Student: An isoleucine on one strand of our target, a nucleotidyltransferase domain-containing protein from Duncaniella, lies amid the aromatic side chains of a nanobody binder.

The target is: MDTINVINLIIREASRLLPKGAKVILFGSRARGTAQENSDWDILILLNKEKRTVEDLDDYGFPFRQLGWDINQEINPIVSTFRDMASGKHSNPLYYNIANEGITIWG

The starting nanobody is: QVQLVESVGGLVQPGDSLRLSCAASGPTSSIKIVAWFRQVPGKEREFVSHIYWFGLAQYADSVEGRFTISRDSAKRTVYLQMNTLAPEDTAAYYCAADLRNGLSPYLPERYDSWGQGTLVTVSS

Predicted complex (target, then binder):
């Protein structure tokens, strides 16, 4: 499946599910332009709230994993908050890499 | 080094359409984003639209629905189709290329290469 087609499906799911003020950021090999055909789709979902809950994982994360299963793609959602990313981007290698290489695809 | 050249702009009437092109030369395979910005004298450069190498296009709210960005990889050219032009669209239009991604593709300082600019005037 073509890169833009998968991204458009992710964008459509984001528009259906995510609350106002959220963002979806593509990262990893797909954002760097180094992905192979079978590479995963790594996405970060940022919520505009102070603290992520278990319900946030179910409500805002799992549907993207299900989308991946439905289209035979490996989609790996991470749910976080703007506060956590801002506080961790200089000390957390994951957030540091996303801040430098991430692509905001929705929000 | 990537070089960018915009097409000639123009003087048009409200409601008219105009298509700008941005031709790229040099090591163009390293380009991640091509963007259009515009600038009214005395103001900062304003984001108009951009397109990623994989085809995702995004627009400023003020132009969404009226402008369309596209690319032709074979010609190494990005186009801005501007429809339903209004006097507030009058500006110098610049294309820019970003060789490195970041979370702020809407800011002019993230772009490594810039065209010379082309004037679009929409009169009444």
């Amino acid at each position: 499946m073509d890169t833009i087609n998968v991204i458009n499906l992710i964008i459509r799911e984001a528009s259906r599910l995510l609350p106002k003020g959220a963002k979806v950021i593509l990262f990893g090999s797909r954002a760097r332009g180094t992905a192979q055909e079978n590479s995963d789709w790594d996405i970060l979902i940022l919520l505009n709230k102070e603290k992520r809950t278990v319900e946030d994982l179910d409500d805002y994360g799992f549907p993207f994993r299900q989308l991946g299963w439905d289209i035979n793609q490996e989609i790996n959602p991470i749910v976080s908050t703007f506060r956590d990313m801002a506080s961790g981007k200089h000390s957390n290698p994951l957030y540091y890499n996303i801040a430098n290489e991430g692509i905001t695809i929705w929000g | 080094q990537v070089q960018l050249v915009e097409s000639v702009g123009g003087l048009v009437q409200p409601g008219d359409s105009l298509r700008l092109s941005c031709a790229a030369s040099g090591p163009t395979s390293s380009i991640k984003i091509v963007a259009w910005f515009r600038q009214v004298p005395g103001k900062e450069r304003e984001f108009v639209s951009h397109i990623y190498w994989f085809g995702l296009a995004q627009y400023a709210d003020s132009v969404e629905g009226r402008f369309t960005i596209s690319r032709d990889s074979a010609k190494r050219t990005v186009y801005l189709q501007m429809n339903t032009l209004a006097p507030e669209d009058t500006a110098a239009y610049y294309c820019a290329a970003d060789l490195r991604n970041g979370l702020s593709p809407y800011l002019p300082e993230r772009y490594d290469s810039w065209g010379q600019g082309t004037l679009v005037t929409v009169s009444s």

Tutor: That is the target's Ile103, numbering sequentially along each chain rather than by an antibody scheme. However plausible, the structures and binding effects here are computed, not measured.

Student: The binder's Phe54, in CDR2, rests against target Thr3, Ile7 and Ile103. What does F54A do?

Tutor: The design ranks far worse, with no reliable bound arrangement. Alanine is probably too small to cover that largely hydrophobic patch.

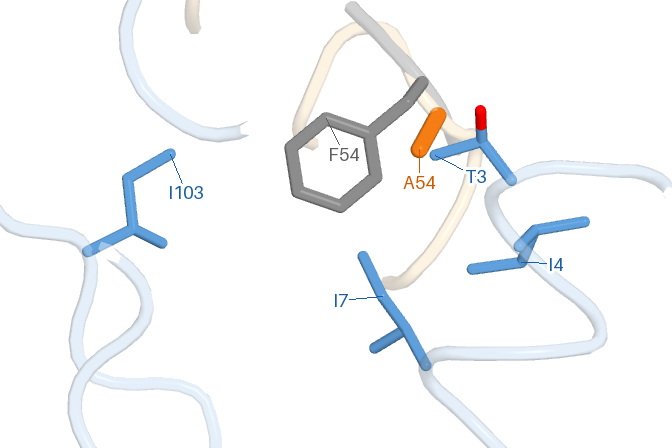
F54A laid onto the earlier pose, with the old side chain gray, the new one orange, and target Thr3, Ile4, Ile7 and Ile103 blue. Dashes in these pictures mark polar contacts in a single prediction; the discussion ignores those that don't recur across predictions.

Student: Nearby in CDR2, Leu56 touches target Ile105. What about L56M?

Tutor: It is predicted to impair binding severely, and the nanobody's placement becomes uncertain. Methionine is also hydrophobic, so leucine's compact, branched shape may matter.

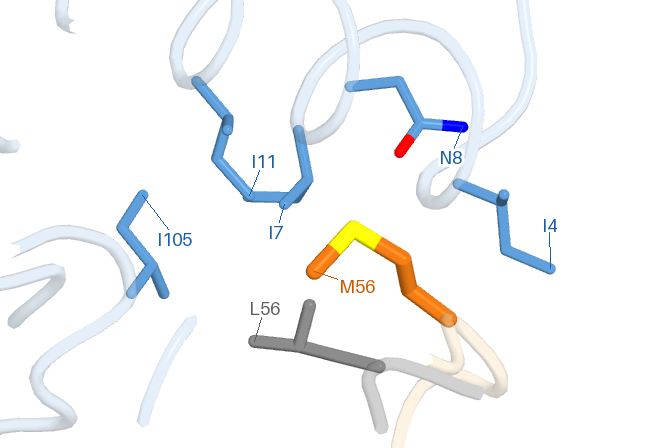
L56M beside target Ile4, Ile7, Asn8, Ile11 and Ile105.

Student: Leu99 in CDR3 makes no lasting contact with the target. How does L99P fare?

Tutor: It ranks better and becomes the working design. Pro99 has no steady contact either, but binder Phe54 gains target Ile4, and binder Gly102 forms a backbone hydrogen bond with the target's own Gly102. Proline may help indirectly by restricting the loop's shape.

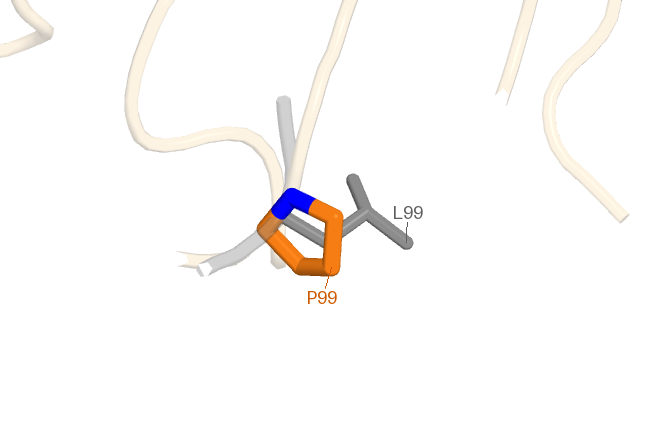
L99P, with no target residue near enough to draw.

Student: Gly55 in CDR2 just grazes target Ile4. What happens with G55F?

Tutor: That ranks far worse than the working design, and no convincing complex emerges. The ring may not fit, or the loop may need glycine's backbone freedom.

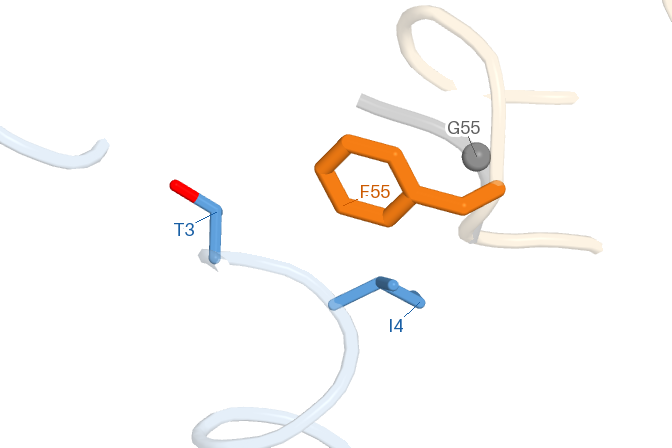
G55F laid onto the earlier pose, near target Thr3 and Ile4.

Student: And L56Y, replacing the binder's leucine against target Ile105?

Tutor: It ranks worse. Tyrosine reaches target Ile4, Ile7, Ile11 and Ile105 and hydrogen-bonds to the Ile105 backbone, so the contacts don't explain the decline. As with methionine, leucine's shape may simply fit better.

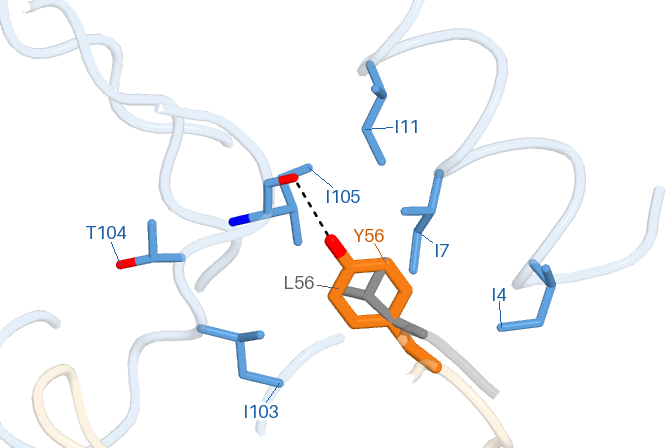
L56Y among target Ile4, Ile7, Ile11 and Ile105.

Student: What does G55E do to the binder's glycine at the edge of target Ile4?

Tutor: The mutation is predicted to impair binding. Glutamate still only skims Ile4, which now meets binder Leu56 instead of Phe54. Both replacements suggest that glycine suits this spot, and a charge gains little beside isoleucine.

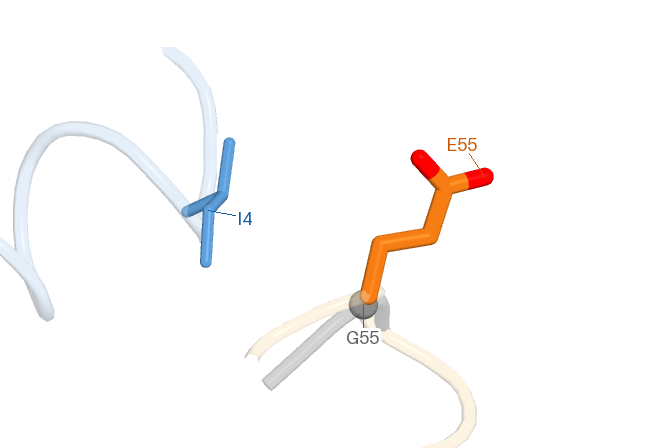
G55E next to target Ile4.

Student: Leu103 in CDR3 nestles among target Ile25, Ile98, Ala99 and Gly102. How about L103W?

Tutor: The design ranks far worse and has no dependable pose. Tryptophan is probably too bulky for that hydrophobic recess.

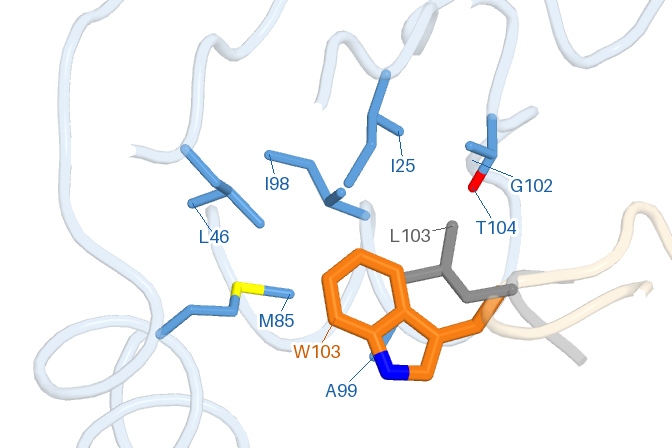
L103W with target Ile25, Met85, Ile98, Ala99 and Gly102.

Student: And L103G, removing the same leucine's side chain from those neighbors?

Tutor: This one ranks worse. Glycine merely brushes target Ala99 and Asn100, presumably leaving the recess empty. Binder Lys32 also loses its hydrogen bond to target Arg32, while binder Phe54 and Asn101 lose packing against target Ile4 and Glu101, respectively.

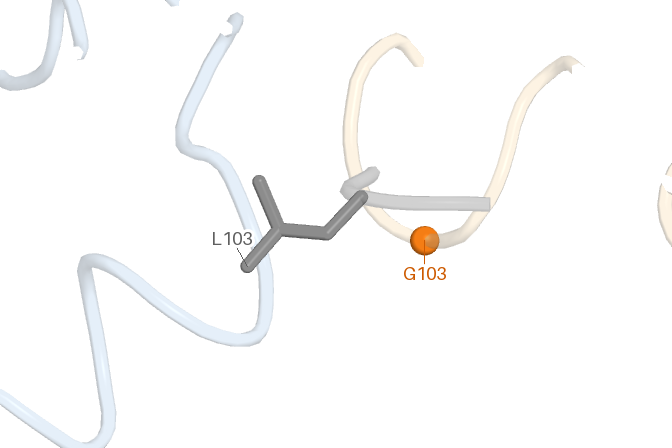
L103G with the old binder laid onto the new pose and no target residue close enough to draw.

Student: Asn101 in CDR3 hydrogen-bonds to the backbones of target Ala31 and Glu101, and leans on Glu101 and Ile103. What follows from N101P?

Tutor: It is predicted to improve binding and joins L99P in the working design. Proline keeps only the Ile103 contact, but binder Leu103 now touches that isoleucine too and takes over the backbone bond to target Gly102 from binder Gly102. The binder's Lys32 bond and Phe54's contact with target Ile4 disappear. A stiffer, better aligned loop plausibly outweighs those losses.

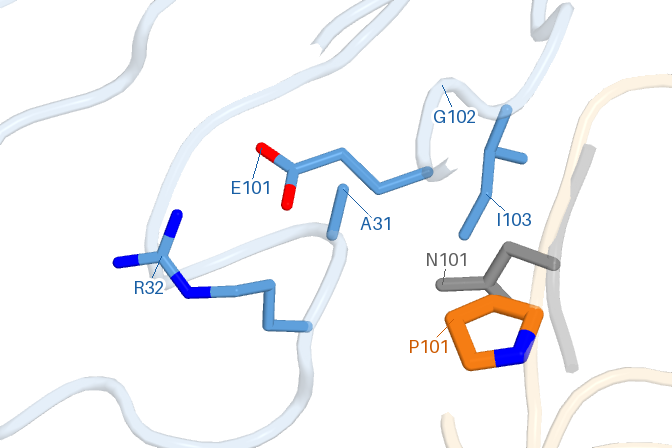
N101P beside target Ala31, Glu101, Gly102 and Ile103.

Student: The binder's Gly102 now lies lightly along target residues Asn100 to Ile103. What about G102I?

Tutor: It ranks worse. Isoleucine only grazes target Gly102, and binder Leu103 loses both its backbone bond and its contact with target Ile103. A branched side chain may push the backbones out of alignment.

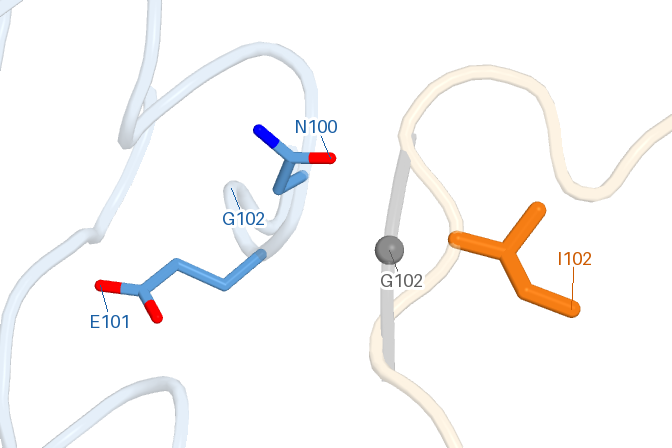
G102I near target Asn100, Glu101 and Gly102.

Student: Gln58 in CDR2 hydrogen-bonds to the backbone of target Thr104. How does Q58Y compare?

Tutor: It is predicted to impair binding greatly. Tyrosine bonds to the backbones of both Thr104 and Ile105, but binder Leu103 comes off target Ile103. The ring may shift how the nanobody sits, though the contacts hardly explain so large a drop.

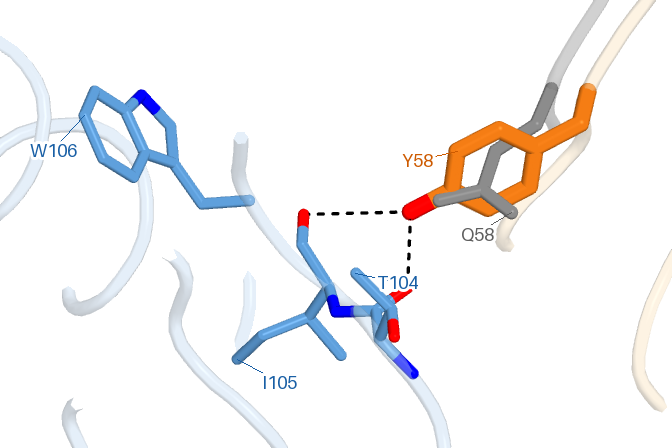
Q58Y alongside target Thr104, Ile105 and Trp106.

Student: Trp53 in CDR2 covers target Ala31, Gly33 and Ile103. What does W53H do?

Tutor: The design ranks far worse. Histidine trades that packing for a hydrogen bond to the Ala31 backbone. CDR3 also loosens: Pro101 leaves target Ile103, and Leu103 loses target Ala99 and its backbone bond. One polar contact apparently cannot replace the broad indole surface.

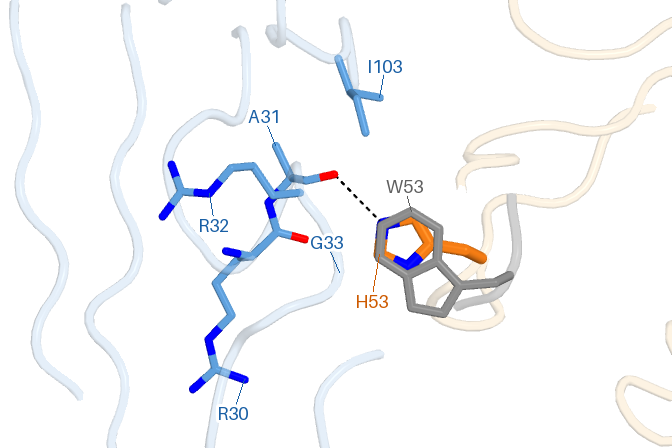
W53H with target Ala31, Arg32, Gly33 and Ile103.

Student: And G102M, at the CDR3 glycine that skims target Asn100 to Ile103?

Tutor: That ranks worse. Methionine scarcely reaches target Gly102, and binder Leu103 again loses target Ile103. Branching therefore seems not to be the whole problem.

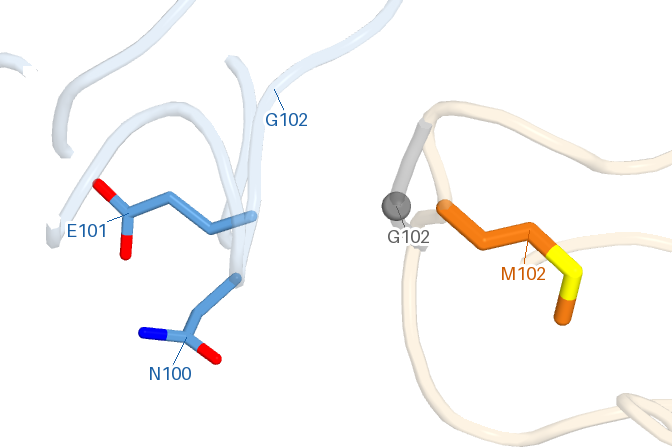
G102M near target Asn100, Glu101 and Gly102.

Student: What about W53Q, replacing the binder's tryptophan over target Ala31, Gly33 and Ile103?

Tutor: Binding is predicted to suffer badly, and no trustworthy pose appears. Together with histidine, this points to a need for a large, mostly nonpolar ring.

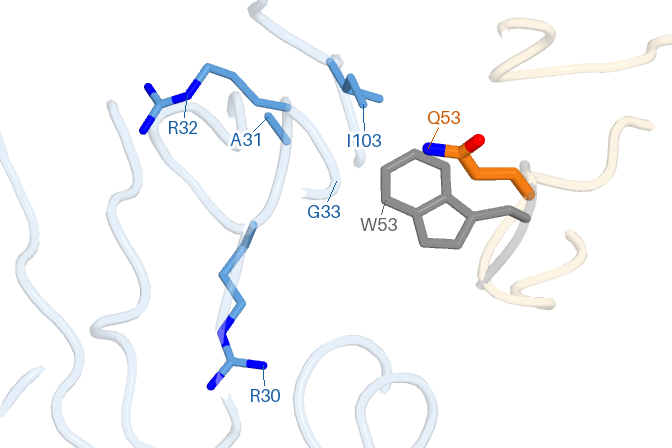
W53Q with target Ala31, Arg32, Gly33 and Ile103.

Student: G102K puts a charge where the binder's glycine brushes target Glu101 and its neighbors. How does it rank?

Tutor: Worse than the working design. Lysine forms no salt bridge, only a glancing contact with target Gly102, and binder Leu103 slips off target Ile103. Such different side chains share that loss, suggesting that the loop fits best with glycine.

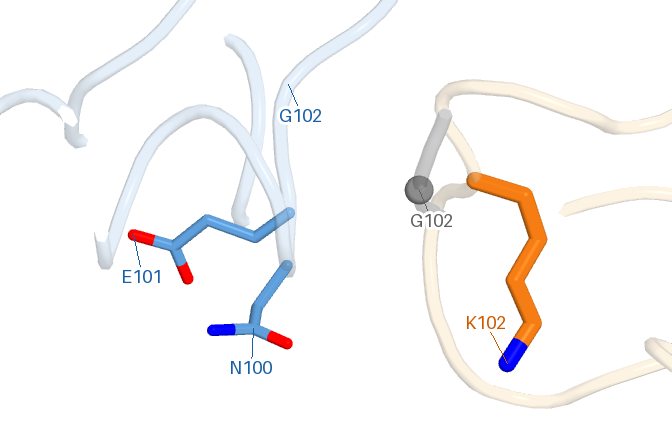
G102K near target Asn100, Glu101 and Gly102.

Student: Tyr52 in CDR2 sits against target Ile103. What happens with Y52W?

Tutor: It ranks better and is carried forward with both prolines. Tryptophan keeps that contact, binder Pro101 gains target Ala31 and Glu101, and binder Gly102 recovers its backbone bond to target Gly102. The larger ring may help seat CDR3.

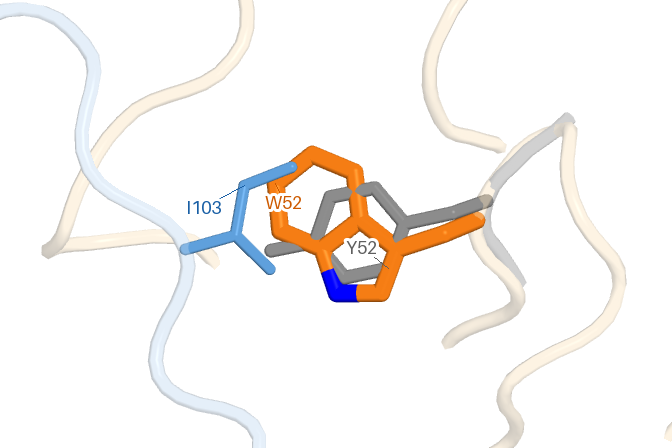
Y52W against target Ile103.

Student: The binder's Leu103 now touches target Ile25, Ala99 and Gly102, with a backbone bond to that glycine. What does L103F do?

Tutor: It is predicted to impair binding sharply. Phenylalanine still meets Ile25 and Ala99 but loses both interactions with Gly102. Its rigid ring probably holds the backbones apart.

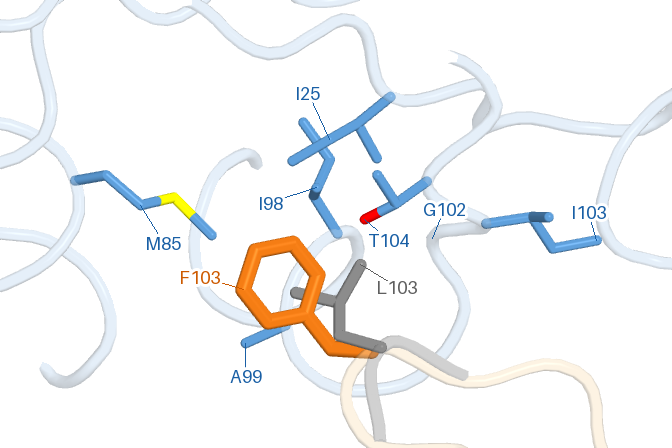
L103F among target Ile25, Ile98, Ala99 and Gly102.

Student: And Q58G, removing the binder's glutamine that bonds to target Thr104?

Tutor: It ranks about the same, so the working design keeps Gln58. Glycine makes no lasting contact, and binder Leu103 loses target Ala99. The hydrogen bond seems dispensable, which suggests that tyrosine's trouble here is bulk.

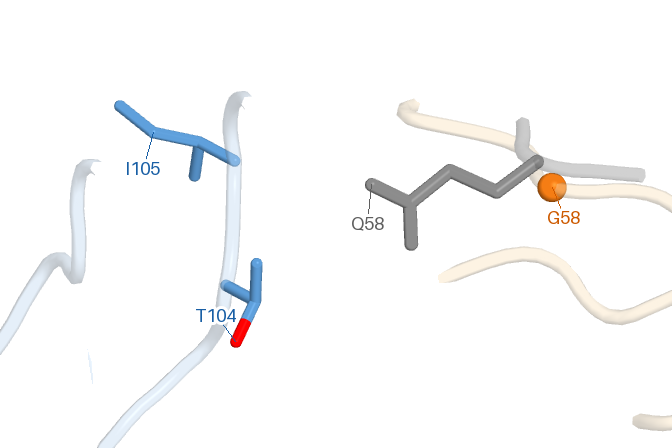
Q58G beside target Thr104 and Ile105.

Student: Which design is best overall?

Tutor: The one combining Y52W, L99P and N101P. It ranks far better than the start and has a confidently predicted interface.

Its sequence is: QVQLVESVGGLVQPGDSLRLSCAASGPTSSIKIVAWFRQVPGKEREFVSHIWWFGLAQYADSVEGRFTISRDSAKRTVYLQMNTLAPEDTAAYYCAADPRPGLSPYLPERYDSWGQGTLVTVSS

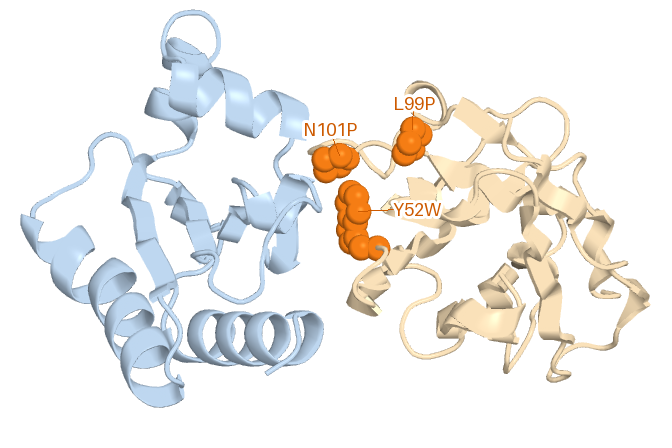
The final complex, with the target pale blue, the binder pale orange, and the Y52W, L99P and N101P side chains as orange spheres.

Student: So what does this target want from a binder?

Tutor: The predictions favor hydrophobic cover around target Ile103, supplied by the binder's Trp52, Trp53, Phe54 and Pro101. They favor leucine at binder position 56, against target Ile105, and at 103, against target Ile25 and Ala99. In CDR3, prolines at 99 and 101 seem to position Gly102 and Leu103 for backbone hydrogen bonds to the target's Gly102.

On the binder, they argue against shrinking the aromatics at 53 and 54, adding side chains at 55 or 102, replacing either leucine, or putting a bulky ring at 58. A close fit appears to count for more than extra hydrogen bonds.